Student: The target is a thioesterase domain-containing protein from Rhodobacterales, with this sequence: MKDTAPTPPDDSWHPVEDGGFIHHVGPIWYRETEGHPQRIGFRAADHHRNLNGVVQGGMLMTLADRGLGRIARRCHGGNPVATVNFSYDFLGAARIGRFVEVRPRIVRETGSLIWMVGEILADGELIGRAHGIWKKLKRKPET

The starting binder is an antibody Fv: VH: QVQLVQSGAEVKKPGSSVKVSCKASGGSIKYSTMHWVRQAPGQGLEWIGRIRFYSGSTNYNQKFKGRATITADKSTSTAYMELSSLRSEDTAVYYCARSVFEGDIETYYWGQGTLVTVSS VL: QIQLTQSPSSLSASVGDRVTITCSASSSVYSLYWYQQKPGKAPKAWIYYTFSLYSGVPSRFSGSGSGTDYTLTISSLQPEDFATYYCQQHLPYGTTFGGGTKVEIK

Computed backbone of the complex, before any changes:
């Protein structure tokens, strides 16, 4: 496991077990921060590369959507949310081997909607900016 | 379902060491973290430290640094906590707790506890 | 390392009472968790992300707060709610529990 698994920058990041789409494109890592929204990231690996040898743009968008959406879901008490709008500005490439993270921020929250922004960094270098709107959905009954 | 089974109760003399085991079953442990928490009689919960199964990386409450050693054996899905130089105030129930992120929700699964009694 | 201070350390209440427990952090935290523990048993996860109930937790429980100040509220105390409640925070470099609040029958 040790030499073949992607690693975060340090052990302030913790791994997650995740299923579905994120499992196929991950692994992903979370980091708590003091007084700020939780960060999400991944170690750029060969399976993330595009034809130019850098991280596929869709993977950067996927991470940003997941990272902003996770904070939006927390604003809704862990209940379901749906993406209403998502936009991503590509500012730079992420090379394989770098650790890519999203630093989300809540812009505004109402009874039904959450506005999010975020910066995407590769080893601390700004490579993207994202924003979006999430709609709060009704809580599913426990089964 | 994740289950944790801890080793049995122990009685120790001051100055000795104790090693408590915690075996996990049900579900993958690949990206799990195992925490150790103790509770002295009539008192609250006190975090000792944790180990990440993925990397073997440990982190300790400063109070226990130098006395506590947490290890893991991935092949048996078992974590261990060893506490040395025991004193009477180390008498407590010692819990393991496995934490995982299941999607967006961090979930803790607790062991049954291991009573360690330190008496002269 | 963040310290969590719970208040009160214990309280006596009757079935049907509204109970409020506070947890104060020495510096801002993003997420706060609550646990319920009955004598002789391991703690049970109760509230995550400050206000969200784990599966099976009765709706009479609620959480609130932000920054450094957090509360757990029981709107109408039931016999099964007599227990000790702990707050908890997670940071990458360490985990902290509050000292606990014991809820006893009056």
């Amino acid at each position: 496991m040790k030499d073949t698994a992607p690693t975060p920058p340090d052990d302030s990041w913790h791994p997650v077990e995740d299923g579905g789409f994120i499992h196929h494109v991950g692994p992903i890592w979370y980091r708590e921060t003091e007084g700020h929204p939780q960060r999400i990231g991944f170690r750029a690996a060969d399976h993330h590369r595009n034809l130019n040898g850098v991280v596929q743009g869709g993977m950067l968008m996927t991470l940003a959507d997941r990272g902003l959406g996770r904070i939006a879901r927390r604003c809704h008490g862990g209940n379901p949310v749906a993406t209403v709008n998502f936009s991503y500005d590509f500012l730079g490439a992420a090379r394989i081997g770098r650790f890519v993270e999203v630093r989300p921020r809540i812009v505004r929250e109402t009874g039904s909607l959450i506005w999010m922004v975020g910066e995407i960094l590769a080893d601390g270098e700004l490579i993207g900016r994202a924003h979006g709107i999430w709609k709060k959905l009704k809580r599913k009954p426990e089964t | 379902q994740v289950q944790l089974v801890q080793s049995g109760a122990e009685v120790k003399k001051p100055g000795s060491s104790v090693k408590v085991s915690c075996k996990a079953s049900g579900g993958s442990i690949k990206y799990s973290t195992m925490h150790w928490v103790r509770q002295a009689p009539g008192q609250g919960l006190e975090w000792i430290g944790r180990i990440r199964f993925y990397s073997g990386s440990t982190n300790y409450n400063q109070k226990f640094k130098g006395r506590a050693t947490i290890t893991a054996d991935k092949s048996t899905s078992t974590a261990y906590m060893e506490l040395s130089s025991l004193r009477s105030e180390d008498t407590a129930v010692y819990y393991c707790a496995r934490s995982v992120f299941e999607g967006d929700i961090e979930t803790y699964y607790w062991g049954q506890g291991t009573l360690v009694t330190v008496s002269s | 390392q963040i310290q969590l201070t719970q208040s009160p350390s214990s309280l006596s209440a009757s079935v049907g009472d509204r109970v409020t427990i506070t947890c104060s952090a020495s510096s801002s935290v993003y997420s706060l968790y609550w646990y319920q523990q009955k004598p002789g048993k391991a703690p049970k996860a109760w509230i995550y992300y400050t206000f969200s109930l784990y599966s099976g937790v009765p709706s009479r429980f609620s959480g609130s707060g932000s920054g450094t100040d957090y509360t757990l509220t029981i709107s109408s105390l039931q016999p099964e709610d007599f227990a000790t409640y702990y707050c908890q925070q997670h940071l990458p470099y360490g985990t902290t529990f509050g000292g606990g609040t014991k809820v006893e029958i009056k």

What is the site like?

Tutor: It combines loops rich in acidic residues, strands bearing aromatic side chains, and a helical stretch with several arginines. Every structure and binding outcome here is predicted rather than measured. Binder residues carry H: or L: for the heavy or light chain, target residues have no prefix, and numbering runs sequentially along each chain. Each design is built on the running best and compared with it.

Student: The start has no reliable pose, so the contacts of H:Glu102 in CDR-H3 are unknown. Before I order H:E102R, does it hurt binding?

Tutor: No, it is predicted to help greatly. H:Arg102 forms a salt bridge with Glu17, which probably repels the original glutamate. This design becomes the running best.

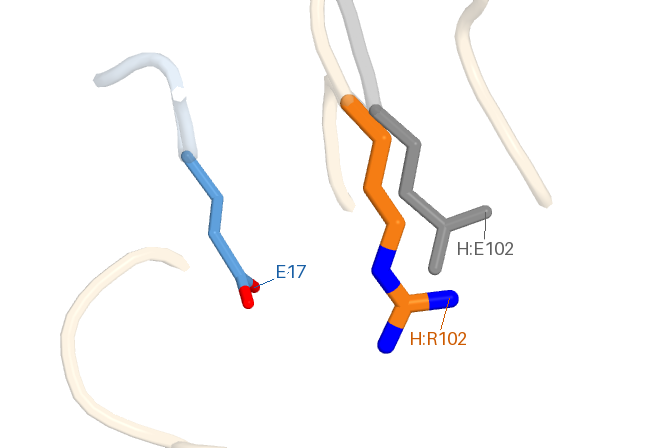
H:E102R beside Glu17, with the old side chain gray, the new one orange and the target's residues blue. Each close-up shows one of several predicted models, with close polar atoms joined by dashes; a bond that most other predictions lack is treated as absent in the text.

Student: L:Ser31 in CDR-L1 hydrogen-bonds to Arg74. What's the verdict on L:S31D?

Tutor: Unfavourable, with weaker predicted binding. The aspartate forms a salt bridge with Arg74, but among other shifts, H:Arg50 and H:Ser57 each lose a contact with Asp11. Those losses may outweigh the gain, so serine stays.

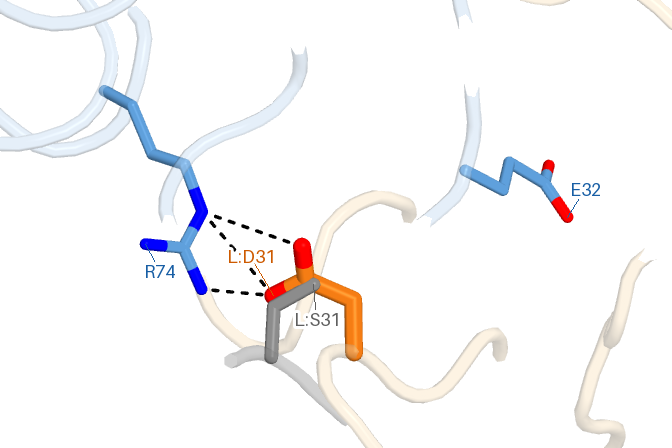
L:S31D with Glu32 and Arg74.

Student: L:Pro92 in CDR-L3 rests against Ser12, Arg31 and Glu32. Is the L:P92D variant a weaker or stronger partner?

Tutor: Much weaker, the prediction suggests, and no dependable pose emerges. Proline may hold the loop in shape, and aspartate would also bring negative charge near Glu32.

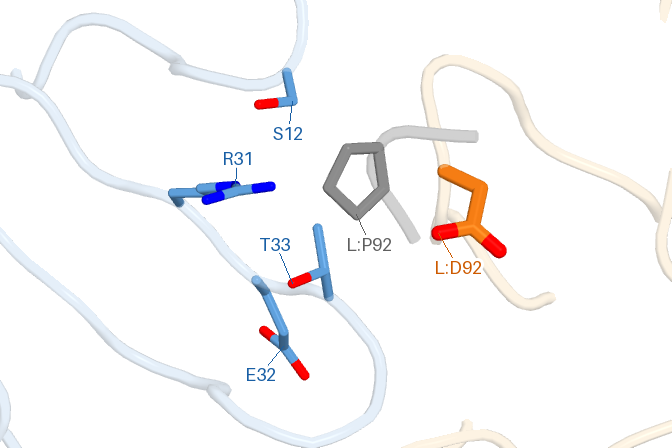
L:P92D with Ser12, Arg31 and Glu32.

Student: H:Phe101 contacts His14, Val16, Tyr30 and Arg70 and pairs backbones with Glu17, the salt-bridge partner of H:Arg102. Do H:F101E and H:R102K together hurt binding?

Tutor: Yes, predicted binding suffers. H:Glu101 keeps the backbone bond and forms a salt bridge with Arg70 but leaves His14, while H:Lys102 only lies against Glu17. H:Gly103 also loses its backbone bond to Glu17. Either replacement could be responsible, and neither is kept.

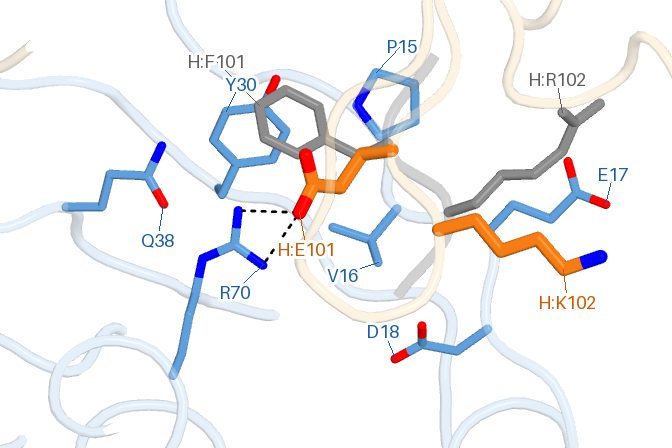
H:F101E and H:R102K with Val16, Glu17, Tyr30 and Arg70.

Student: In CDR-H2, H:Arg50 has a salt bridge to Asp11 and a hydrogen bond to its backbone. H:Tyr54 bonds to the Trp13 backbone and leans on Pro15 and Trp29. What's the verdict on H:R50F with H:Y54V?

Tutor: Very unfavourable in the prediction, with no trustworthy pose. The pair removes a charge, hydrogen-bonding groups and the ring beside Trp29. All plausibly matter, but their shares can't be separated.

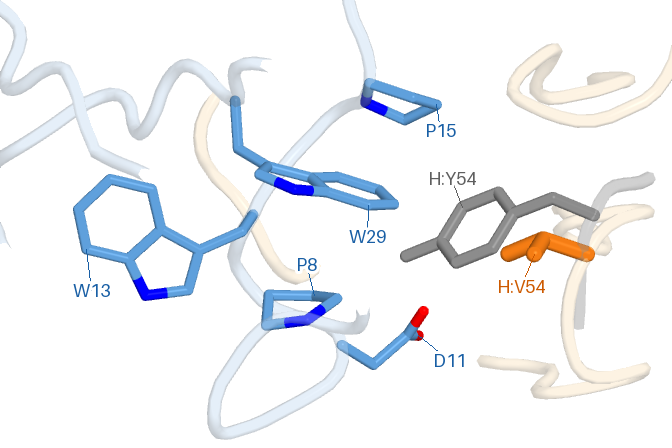
H:Y54V laid onto the earlier design's pose, with Trp13, Pro15 and Trp29.

Student: Back to L:Ser31 and its hydrogen bond to Arg74. Does L:S31E make a weaker or stronger partner?

Tutor: Weaker, as modelled. Glutamate lies along Arg74 and forms a salt bridge, and H:Arg98 gains one with Glu17, but L:Pro92 loses Arg31. As with aspartate, making the charge pair may disturb other contacts in this setting. The running best still carries only H:E102R.

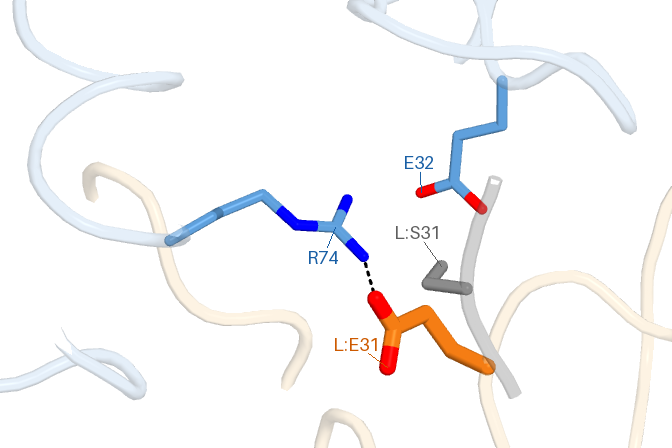
L:S31E with Glu32 and Arg74.

Student: H:Arg52 in CDR-H2 hydrogen-bonds to the Asp11 backbone and sits against Asp11 and His14. Before I order H:R52N, does it hurt?

Tutor: Yes, predicted binding suffers badly, and the binder can't be placed with confidence. Asparagine is probably too short for those contacts, and it has no charge to complement Asp11.

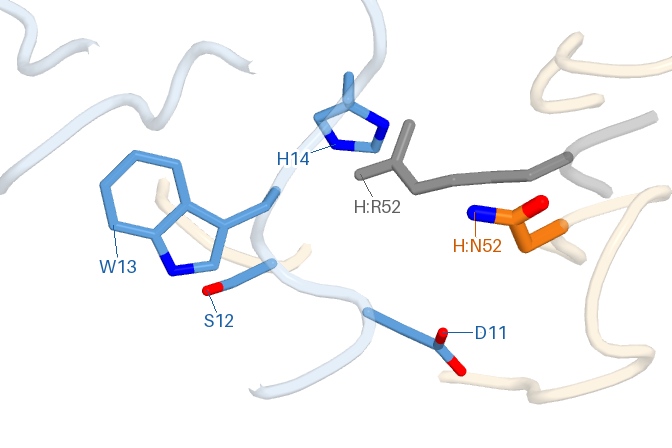
H:R52N with Asp11 and His14.

Student: What's the verdict on H:R52T, at that same contact with Asp11 and His14?

Tutor: Unfavourable, with far weaker computed binding and again no reliable pose. A short side chain seems insufficient even when it can hydrogen-bond.

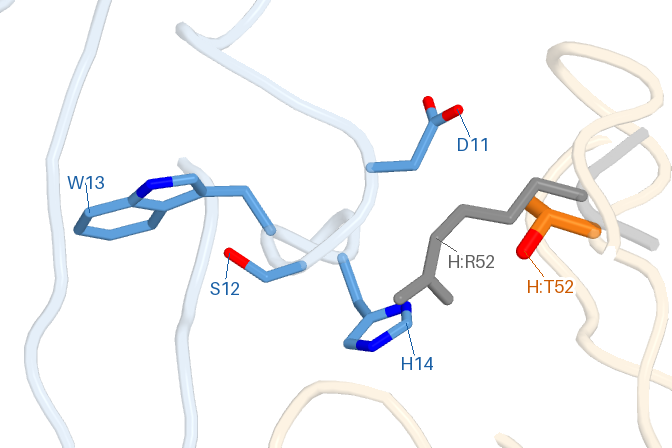
H:R52T with Asp11 and His14.

Student: L:P92L puts a hydrophobic side chain where proline meets Ser12, Arg31 and Glu32. Weaker or stronger?

Tutor: Far weaker, by prediction, with no convincing pose. Since an uncharged replacement fares badly too, proline's compact ring and restricted backbone are probably what count. It stays.

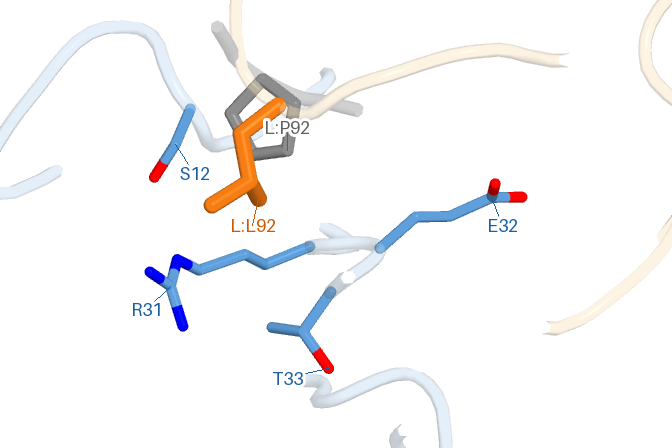
L:P92L with Ser12, Arg31 and Glu32.

Student: Does H:R52K hurt, given the arginine's contacts with Asp11 and His14?

Tutor: No, it's predicted to be essentially neutral. Lysine hydrogen-bonds to the backbones of Asp11 and Trp13, while a few contacts shift elsewhere. A long, positive side chain appears to be the requirement. With no clear gain, the running best keeps arginine.

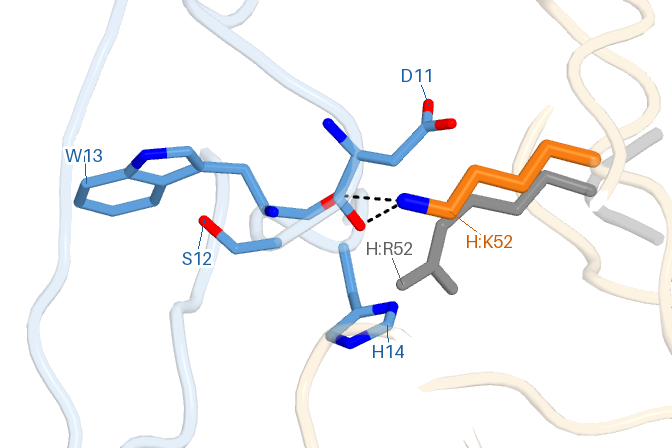
H:R52K with Asp11, Trp13 and His14.

Student: L:Phe51 in CDR-L2 lies against Gly77. What's the verdict on L:F51K?

Tutor: Favourable: predicted binding improves, and the replacement joins the running best. Lysine only grazes Arg74 and Cys75, and L:Ser31 loses its hydrogen bond to Arg74, so the contacts don't explain the gain.

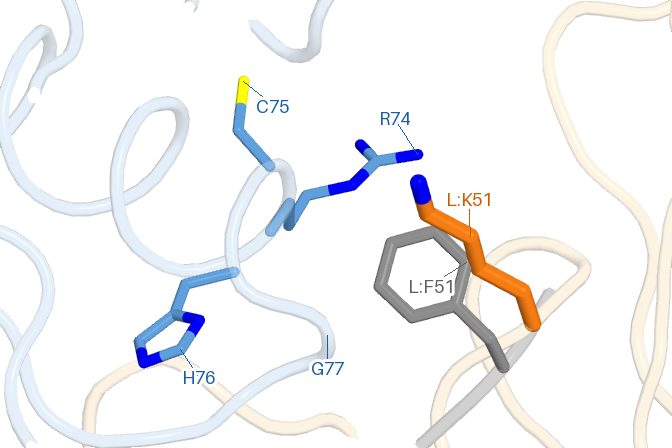
L:F51K with Arg74, Cys75 and Gly77.

Student: H:Arg52 still meets Asp11 and His14. Is the H:R52Y variant weaker or stronger?

Tutor: Much weaker, as computed, and its pose is uncertain. Tyrosine offers size and a hydroxyl, but probably can't stand in for a flexible, positive side chain.

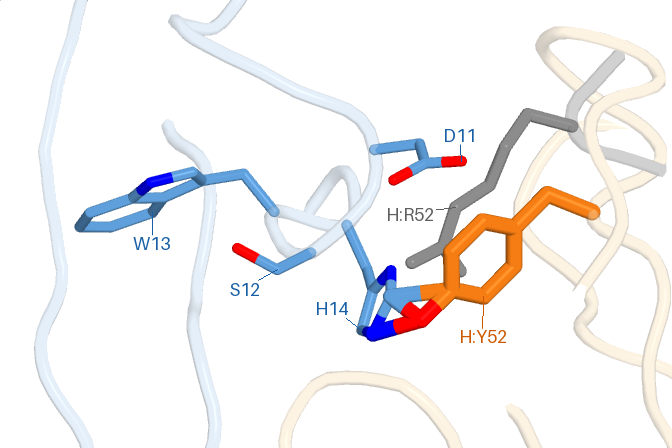
H:R52Y with Asp11 and His14.

Student: L:Tyr30 in CDR-L1 nestles against Gly35, His36, Pro37 and Arg74. Before L:Y30T goes on the order sheet, does it hurt?

Tutor: Yes, predicted binding drops sharply. Threonine keeps only Gly35, and heavy-chain contacts with Asp11, His14 and Arg70 go too, although H:Arg52 gains a salt bridge to Asp11. The broad ring probably covers this target loop as a small side chain cannot, so tyrosine stays.

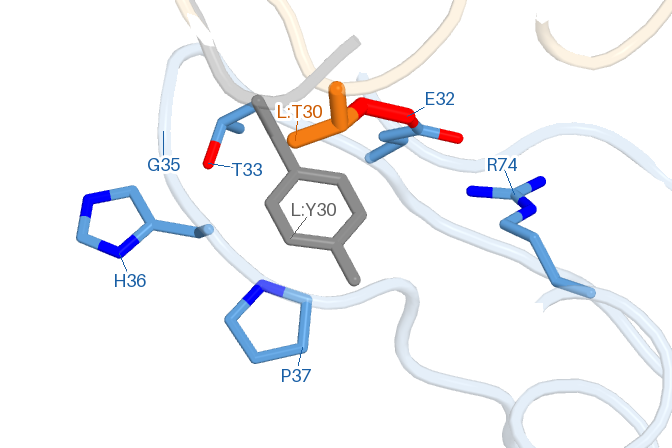
L:Y30T with Gly35, His36, Pro37 and Arg74.

Student: L:Ser31 now only brushes Glu32 and Arg74, while L:Leu91 in CDR-L3 rests on Glu34. What's the verdict on L:S31D with L:L91N?

Tutor: Very favourable: predicted binding improves greatly, and both enter the running best. L:Asp31 forms a salt bridge with Arg74, and L:Asn91 lightly touches Glu32 and Thr33. Glu32 gains a salt bridge with H:Arg52 and is no longer close to the like-charged H:Glu106, though it loses a hydrogen bond from L:Tyr33. Better charge pairing may explain the gain. L:S31D alone fares worse in the design with L:Phe51, but the background differs here, so neither replacement can take sole credit.

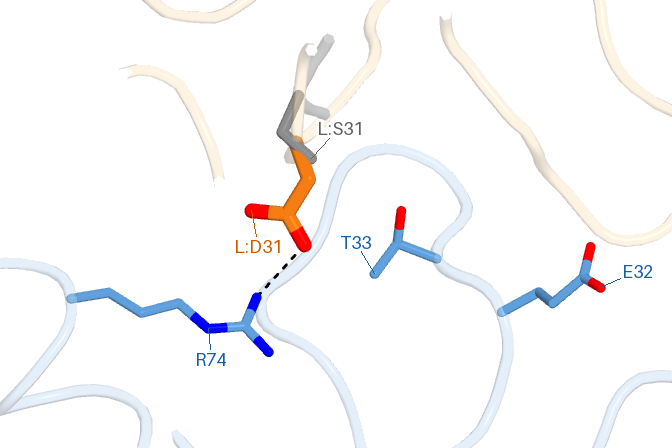
L:S31D with Glu32, Thr33 and Arg74.

Student: L:Asn91 makes just that light contact with Glu32 and Thr33. Is the L:N91F variant weaker or stronger?

Tutor: Far weaker, the prediction indicates. Phenylalanine scarcely reaches Glu32. Despite some new contacts elsewhere, H:Arg52 loses its bridge to Glu32, H:Thr33 its bond to His14, and H:Tyr31 its contact with Val16. Bulk here may unsettle the wider interface, so asparagine stays.

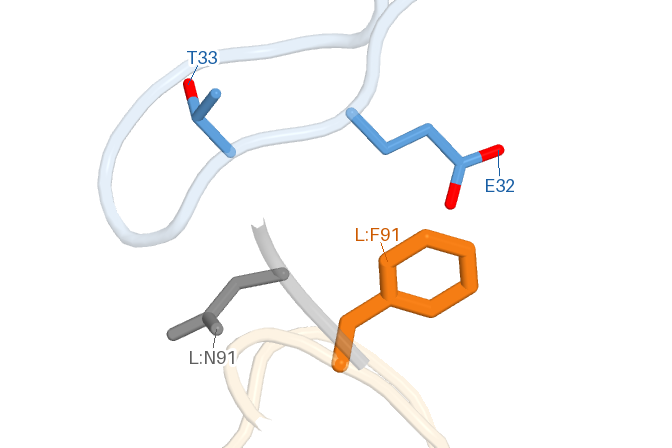
L:N91F with Glu32 and Thr33.

Student: H:Arg52 now touches Asp11, bonds to its backbone and pairs with Glu32. Does H:R52I hurt?

Tutor: Yes, modelled binding suffers greatly. Isoleucine still touches Asp11 but makes neither polar interaction, and H:Arg50 loses its salt bridge to Asp11. Packing alone seems a poor match for this acidic patch.

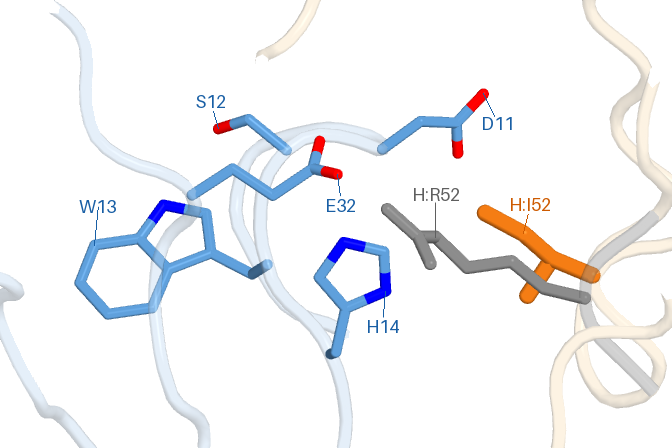
H:R52I with Asp11, His14 and Glu32.

Student: H:Phe101 sits against His14, Val16 and Tyr30, with its backbone bonded to Glu17. L:Tyr49 in CDR-L2 hydrogen-bonds to Arg70 and leans on Arg74. What's the verdict on H:F101S with L:Y49D?

Tutor: Unfavourable, with weaker binding expected. H:Ser101 keeps Val16 and the backbone bond, and hydrogen-bonds to His14, but loses Tyr30. L:Asp49 touches Arg74 without a salt bridge and loses Arg70. Removing either ring could be the cost, and neither replacement is kept.

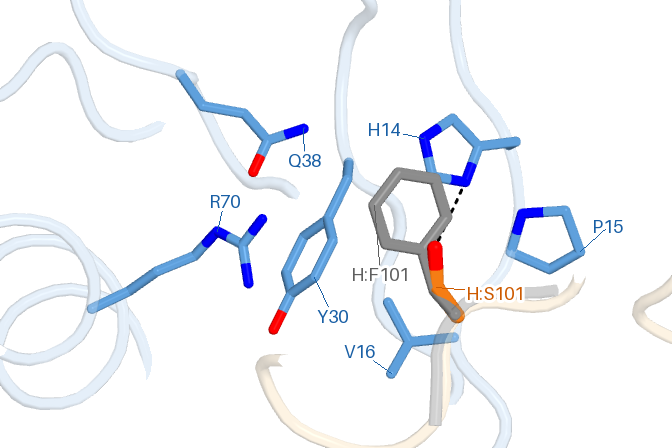
H:F101S with His14, Val16 and Tyr30.

Student: Which design is best overall?

Tutor: The one carrying H:E102R, L:S31D, L:F51K and L:L91N. It has a confidently modelled interface and is predicted to bind far better than the start: VH: QVQLVQSGAEVKKPGSSVKVSCKASGGSIKYSTMHWVRQAPGQGLEWIGRIRFYSGSTNYNQKFKGRATITADKSTSTAYMELSSLRSEDTAVYYCARSVFRGDIETYYWGQGTLVTVSS VL: QIQLTQSPSSLSASVGDRVTITCSASSSVYDLYWYQQKPGKAPKAWIYYTKSLYSGVPSRFSGSGSGTDYTLTISSLQPEDFATYYCQQHNPYGTTFGGGTKVEIK

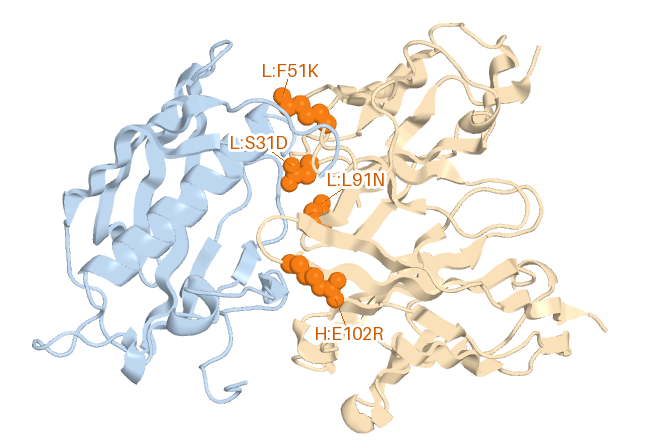
The whole final complex, with the target pale blue, the binder pale orange and side chains that differ from the start as orange spheres.

Student: So what does this target want from a binder?

Tutor: The predictions favour long, positive side chains facing its acidic loops: H:Arg102 at Glu17, H:Arg50 at Asp11, and H:Arg52 between Asp11 and Glu32, with lysine about as good at H:52 in the one design containing it. The helical arginines meet acids, H:Asp104 at Arg66 and Arg70 and L:Asp31 at Arg74, though that last acid is favoured only in the company of L:Lys51 and L:Asn91.

They also favour keeping the ring of L:Tyr30 against Gly35 to Pro37, proline at L:92, and probably the rings of H:Phe101, H:Tyr54 and L:Tyr49, whose replacements come only in pairs. The CDR-H3 backbone bonds to Glu17 look worth preserving too. They argue against an acid at H:102, short or uncharged residues at H:52, a bulky ring at L:91, and adding a salt bridge at the expense of the contacts already there.